# Design review: a minibinder against transcription elongation factor GreB

The target was GreB, a bacterial transcription elongation factor that helps rescue backtracked RNA polymerase.

Target sequence: MSTNIITTEGHAALKKELDHLWRVYRPEITQKVTWAASLGDRSENADYQYNKKLLREIDRRVRYLRKRLEDVKVVDYSPQQEGKVFFGAWVDIENDDGEQLRFRIVGYDEIHGRNDYISIDSPMARALLKKEEGDEVVVHTPTGEATWYVNRISYLGSDAQ

The site centred on strands bearing the hydrophobic L101, F103, I118, V139 and W148, along with the acidic E99. Helical segments contributed P123 and M124, and loops supplied D97, N115 and the stretch T141, P142 and T143.

The starting binder was a helical protein of 67 residues: MSPLARKIYNLAEEADRTEGPKEKLRVLRRTAMFIRMYVALNGPENAPDIMKVWDRVMAQIRELEAQ

Backbone model:
Amino acid sequence: MSTNIITTEGHAALKKELDHLWRVYRPEITQKVTWAASLGDRSENADYQYNKKLLREIDRRVRYLRKRLEDVKVVDYSPQQEGKVFFGAWVDIENDDGEQLRFRIVGYDEIHGRNDYISIDSPMARALLKKEEGDEVVVHTPTGEATWYVNRISYLGSDAQ
Amino acid sequence: MSPLARKIYNLAEEADRTEGPKEKLRVLRRTAMFIRMYVALNGPENAPDIMKVWDRVMAQIRELEAQ
């Protein structure tokens, strides 16, 4: 189940995507569909069929983004967060094998654009919440337990606004 | 495909072409470790293909450890 929170940057990115789809991309594709339809037999025109499918995908995405933007709440940086893992944090962690990870804990709606973002709802993020630098964290999943150590917590560069 | 998922598939493929039981076990265990990382970061419900690789890897580990 997704938590309905988002960073300030993530909210702006969703609004930017919605604006682009609605004001730029959708009109462009609509013109292509209209032009192809004027040429006659719609069922056999590959350009018409392709662009019609694309237009449906755009409309689905637009509807989705509008609903998400209505539902999400922006969670902004607070100085009380310093030193502990909360929403919006960048976290550096390490396991017993010496593998290191660096990621930011963000909202579900923000993770698809970057490899270094994880959802607040992920097993890792849930285990990390409220932890401090130097803490040991055990993450439980169907693949078993894994132990991680919190090396660094930072809010700079991502929550400065 | 994420870089971590690509690494998991590459390691699983390496394990498949590894013949020596000791070396194959080493590669399989490393694959399992990266799968645990991936599932922790994404959740098992968002990793169905990776969970299938997990099942296959663990079956192979158990078989080799029984030898």

Its second helix made most of the contacts, running from the target's E99 across the hydrophobic patch to M124 and T141. The first helix touched the target's N115, while a loop and the third helix met P142 and T143. All structures here were computed, and the outcomes reflect predictions about the interface rather than measured affinities. Each trial edited the parent, meaning the best design up to that point.

Trial 1. The edit A to F at position 40, in the binder's second helix, made binding far less likely, by the model. A40 had rested against the target's M124 and shared a backbone hydrogen bond with it. F40 kept that bond and reached the target's V139, T141 and G144 to A146, but the binder shifted, and its R30, M33 and F34 all lost contact with E99. The rigid ring probably found room only by displacing the helix.

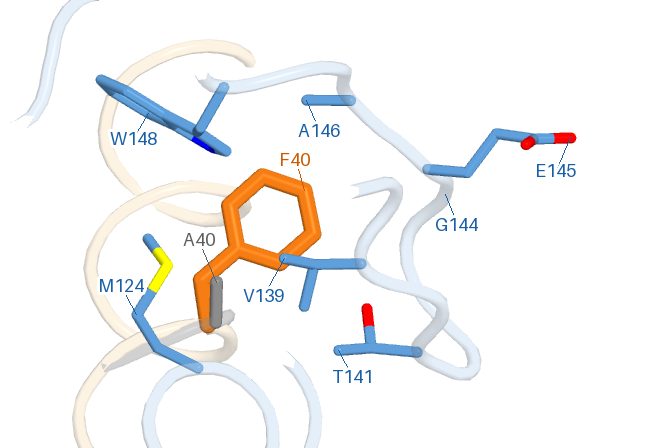
A to F at position 40 near the target's M124, V139 and T141, with the old side chain gray, the new one orange and target residues blue. These views use one predicted model apiece and draw its polar contacts as dashes; a bond that most other predictions lack is treated as absent in the text.

Trial 2. With R to Y at position 30, earlier in the same helix, the design was predicted to be much less likely to bind. R30 had formed a salt bridge with the target's E99, whereas the variant could not be placed on the target with confidence. Losing a positive charge beside an acidic residue was one possible cause, and the bulk of the ring another.

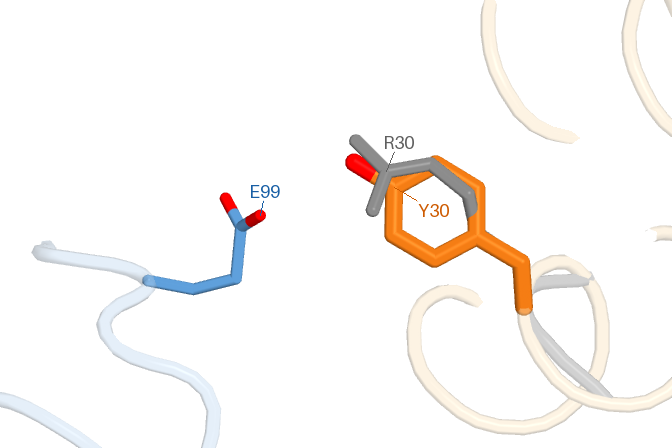
R to Y at position 30, overlaid on the parent's pose, with the target's E99.

Trial 3. Changing M to I at position 37, in the second helix, gave a design more likely to bind, by the model, and it became the parent. I37 lay against the same target residues as M37 had: E99, L101 and W148. The binder's R30 even lost its salt bridge to E99, so the contacts did not account for the gain. A less flexible, branched side chain may have filled this largely hydrophobic spot more snugly.

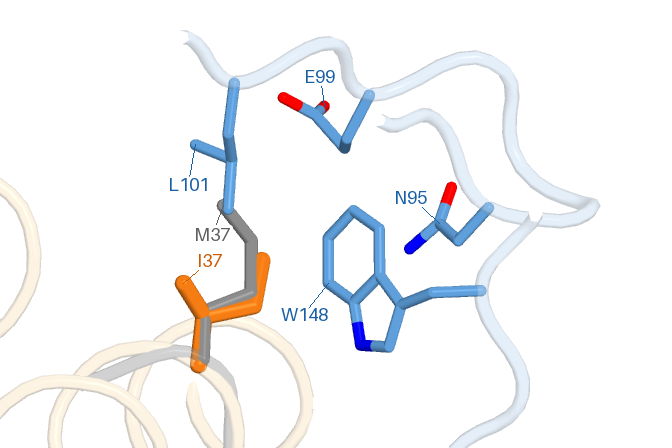
M to I at position 37, with the target's E99, L101 and W148.

Trial 4. The edit W to Y at position 54, in the third helix, sharply lowered the modelled likelihood of binding. W54 had leaned on the target's T143. Y54 did too, and added a hydrogen bond to that residue's backbone, but the binder's L41 lost touch with the target's L101. The larger tryptophan may have held the helices in an arrangement that mattered more than the new bond.

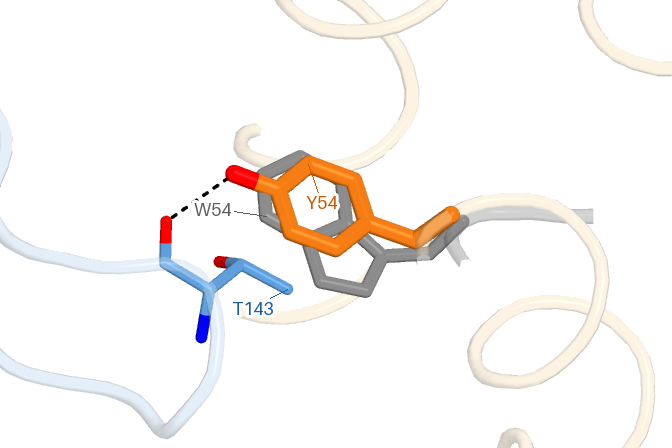
W to Y at position 54, with the target's T143.

Trial 5. After I to D at position 37, the model found the design far less likely to bind. The contacts of I37 with the target's E99, L101 and W148 gave way to no dependable placement at all. Aspartate would have put a negative charge against hydrophobic side chains and next to E99, probably incurring both repulsion and the cost of shedding water.

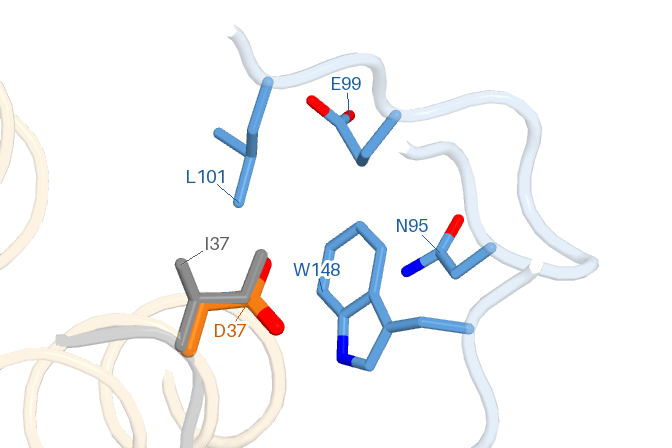
I to D at position 37, overlaid on the parent's pose, with the target's E99, L101 and W148.

Trial 6. Replacing A with Y at position 40 left the design much less likely to bind, by the model. Y40 preserved the backbone hydrogen bond to the target's M124, but traded alanine's packing there for contacts with V139, T141, A146 and W148. The binder's F34 came away from E99. As with phenylalanine, a ring here seemed to disturb contacts farther back along the helix.

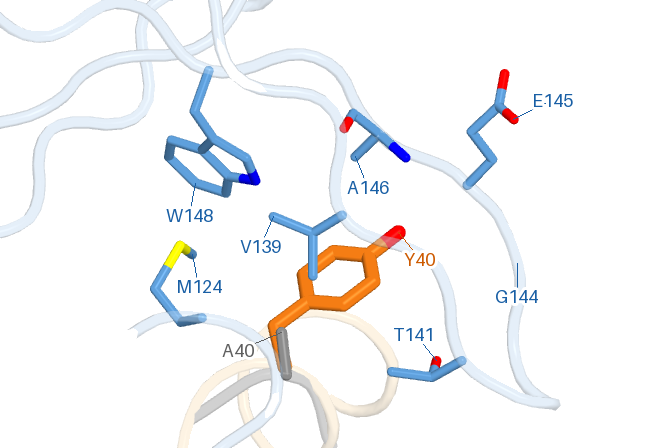
A to Y at position 40, with the target's M124, V139, T141, A146 and W148.

Trial 7. The edit A to E at position 40 left the design about as likely to bind in the model, and the parent was retained. E40 kept the backbone bond to the target's M124 and, in place of packing against it, touched V139 and formed a hydrogen bond with W148. A flexible chain apparently fitted where rings had not, though the cost of partly burying a charge may have offset the new bond.

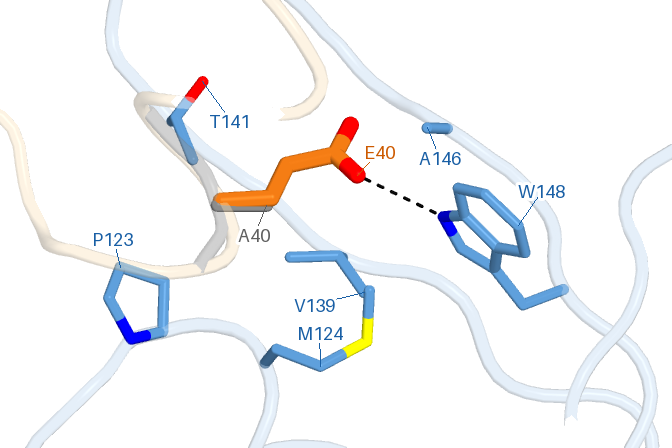
A to E at position 40, with the target's M124, V139 and W148.

Trial 8. With M to R at position 51, in the third helix, predicted binding became far less likely. M51 had sat against the target's T143, while R51 held no consistent contact with the target. The binder's R30 regained its salt bridge with E99, which did not rescue the design. The charged arginine probably preferred solvent, leaving T143 less well covered.

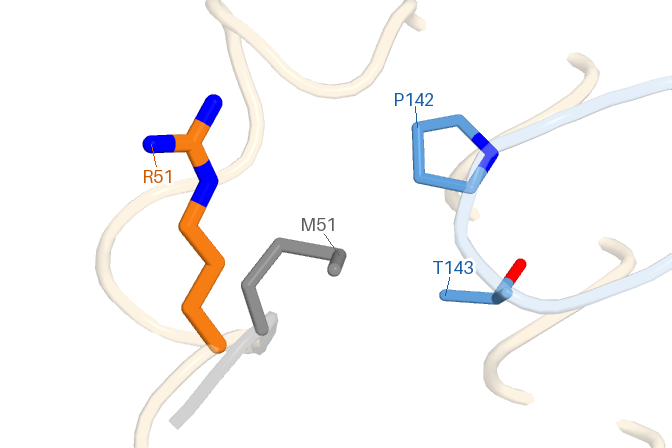
M to R at position 51, with the target's P142 and T143.

Trial 9. Shortening V to A at position 39, in the second helix, made the design less likely to bind, by the model. V39 had spanned the target's T141 and T143, but A39 reached only T141. The branched side chain seemed useful for filling the space between the two threonines.

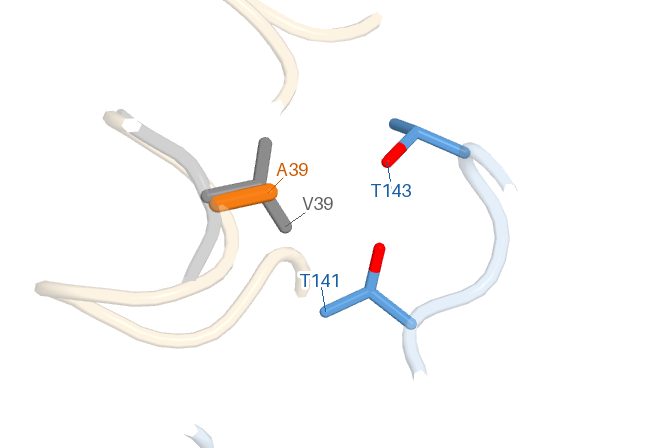
V to A at position 39, with the target's T141 and T143.

Trial 10. The edit W to N at position 54 produced a design the model considered far less likely to bind. The contact with the target's T143 disappeared, N54 found no stable substitute, and the binder adopted a different pose. Together with the tyrosine result, this suggested that the size and shape of tryptophan helped position the binder against this loop.

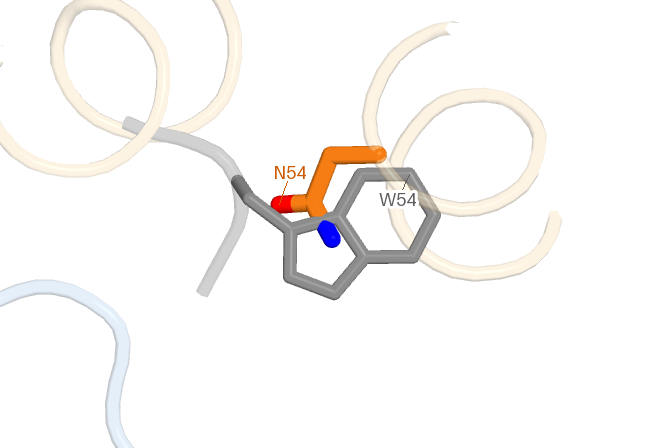
W to N at position 54, with the parent overlaid on the new pose and no target residue near enough to be drawn.

Trial 11. Changing R to M at position 30 made binding much less likely in the prediction. R30 only grazed the target's E99 in this parent, yet the methionine variant had no reliable pose. So faint a contact could not explain the loss. Since tyrosine and methionine were both neutral, arginine may have mattered through longer-range attraction to the acidic edge of the site, or through the binder's own fold.

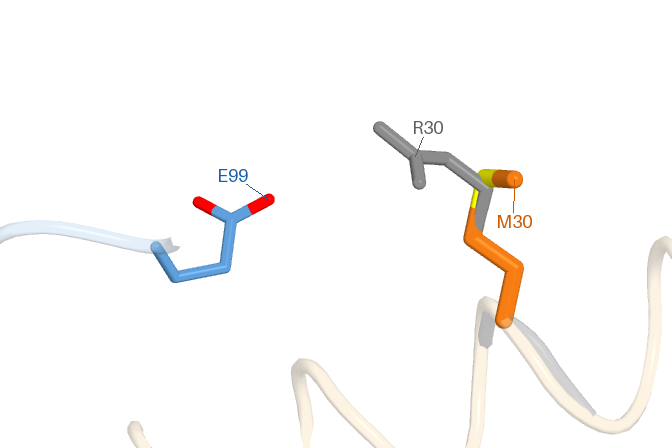
R to M at position 30, overlaid on the parent's pose, with the target's E99.

Trial 12. With P to R at position 44, in the loop after the second helix, the design was far less likely to bind, by the model. P44 had nestled against the target's P142, and the variant yielded no trustworthy arrangement of the complex. The edit probably loosened the loop while putting a long, charged side chain against a nonpolar ring.

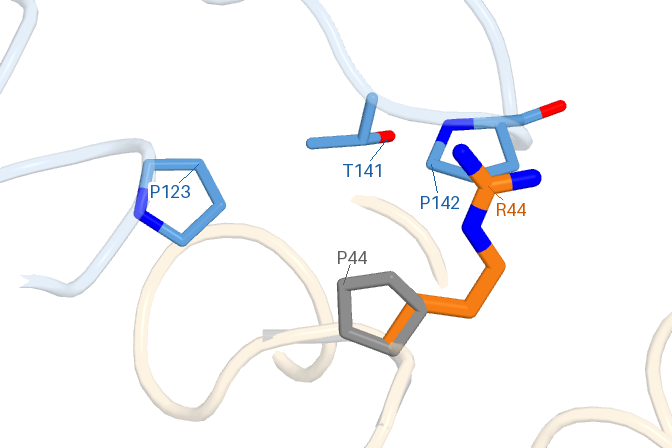
P to R at position 44, overlaid on the parent's pose, with the target's P123, T141 and P142.

Trial 13. The edit P to L at position 44 lowered the predicted likelihood of binding. Like proline, L44 lay against the target's P142. Keeping a nonpolar contact may explain why leucine cost less than arginine, while the remaining loss suggested that proline's constrained backbone also counted.

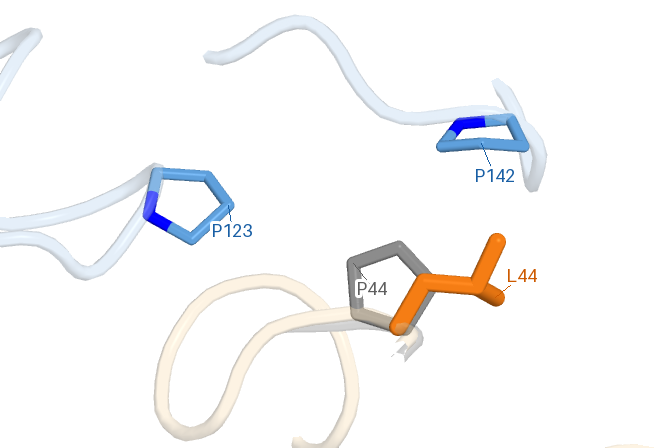
P to L at position 44, with the target's P123 and P142.

Trial 14. Exchanging P for S at position 3, at the start of the first helix, gave a design less likely to bind, by the model. P3 had pressed against the target's N115, which S3 scarcely reached. The proline ring probably offered a firmer, broader surface for this peripheral contact.

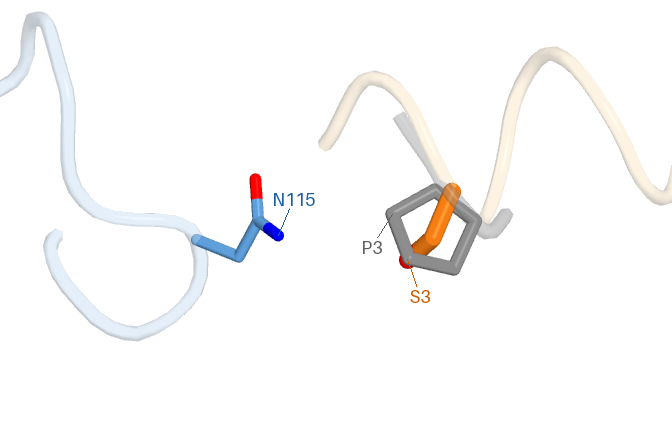
P to S at position 3, with the target's N115.

Trial 15. The edit M to K at position 33, in the second helix, made the design more likely to bind in the model, and it became the new parent. M33 had lain against the target's D97 and E99 without complementing their charges. K33 formed a salt bridge with E99, the probable source of the gain. The binder's A40 stopped packing against M124 but kept its backbone hydrogen bond.

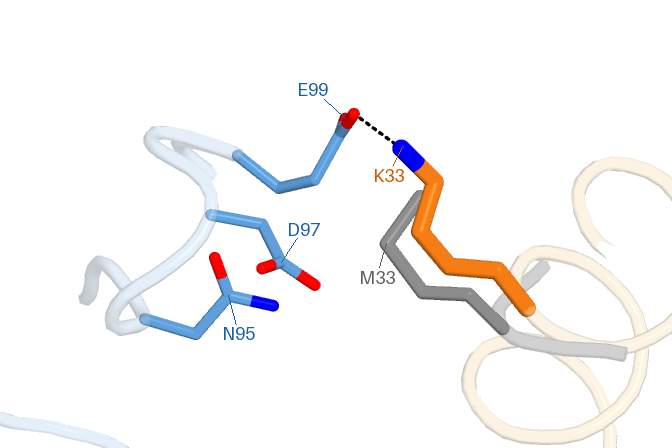
M to K at position 33, with the target's D97 and E99.

Trial 16. With A to M at position 40, the modelled likelihood of binding was essentially unchanged, so alanine stayed. To the backbone bond with the target's M124, M40 added packing against M124, V139, T141, A146 and W148. Its flexible chain apparently fitted, but the contacts did not reveal why the wider coverage brought no benefit.

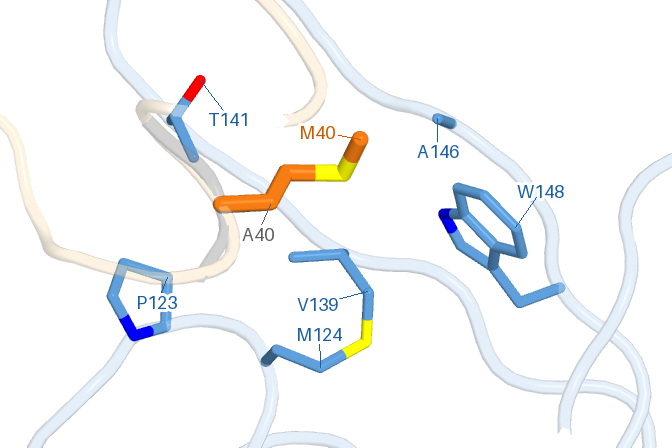
A to M at position 40, with the target's M124, V139, T141, A146 and W148.

Trial 17. Changing A to Q at position 40 left the design about as likely to bind, by the model, and the edit was not kept. Q40 retained the backbone bond to the target's M124, touched V139 and formed a hydrogen bond with W148, while the binder's F34 lost contact with E99. Neutral glutamine thus fared much as glutamate had, suggesting that charge was not the main limit here.

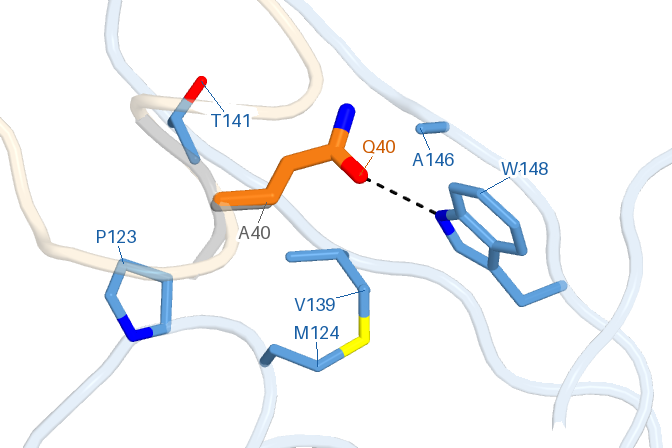
A to Q at position 40, with the target's M124, V139 and W148.

The best design came from trial 15 and carried M to I at position 37 and M to K at position 33. By the model, it was far more likely to bind than the starting design, and its interface was predicted with confidence.

Final sequence: MSPLARKIYNLAEEADRTEGPKEKLRVLRRTAKFIRIYVALNGPENAPDIMKVWDRVMAQIRELEAQ

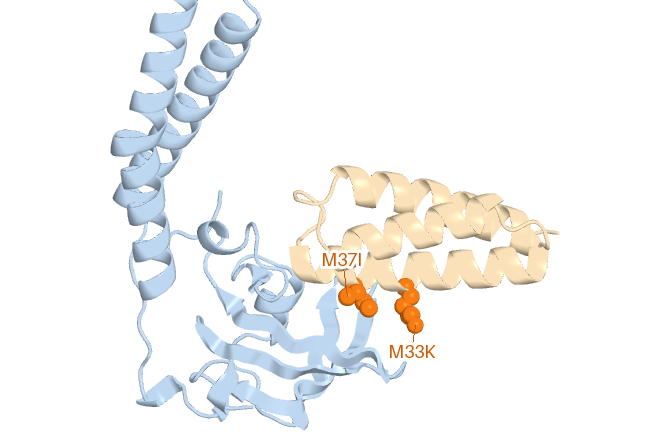
The whole final complex, with the target pale blue, the binder pale orange and the side chains that differ from the start as orange spheres.

The predictions favored a binder that laid a helix across GreB's hydrophobic patch and presented positive charge to its acidic edge. They preferred lysine at binder position 33, paired with the target's E99, and arginine at 30, even without a salt bridge. Position 37 suited a branched hydrophobic residue against W148, and not an acid. The binder's L41 covered L101, F103, I118 and M124, F34 met E99, and R36 formed a hydrogen bond with the backbone of T143, although these three were never edited.

Around the target's loop from T141 to T143, the model favored valine at binder position 39, proline at 44, methionine at 51 and tryptophan at 54, and it preferred proline at 3 against N115. Smaller replacements at these positions, or arginine at 44 or 51, were predicted to hurt. At position 40, the backbone bond to M124 persisted in every variant, and alanine was enough: flexible chains were tolerated without gain, while the aromatic rings tried were strongly disfavored.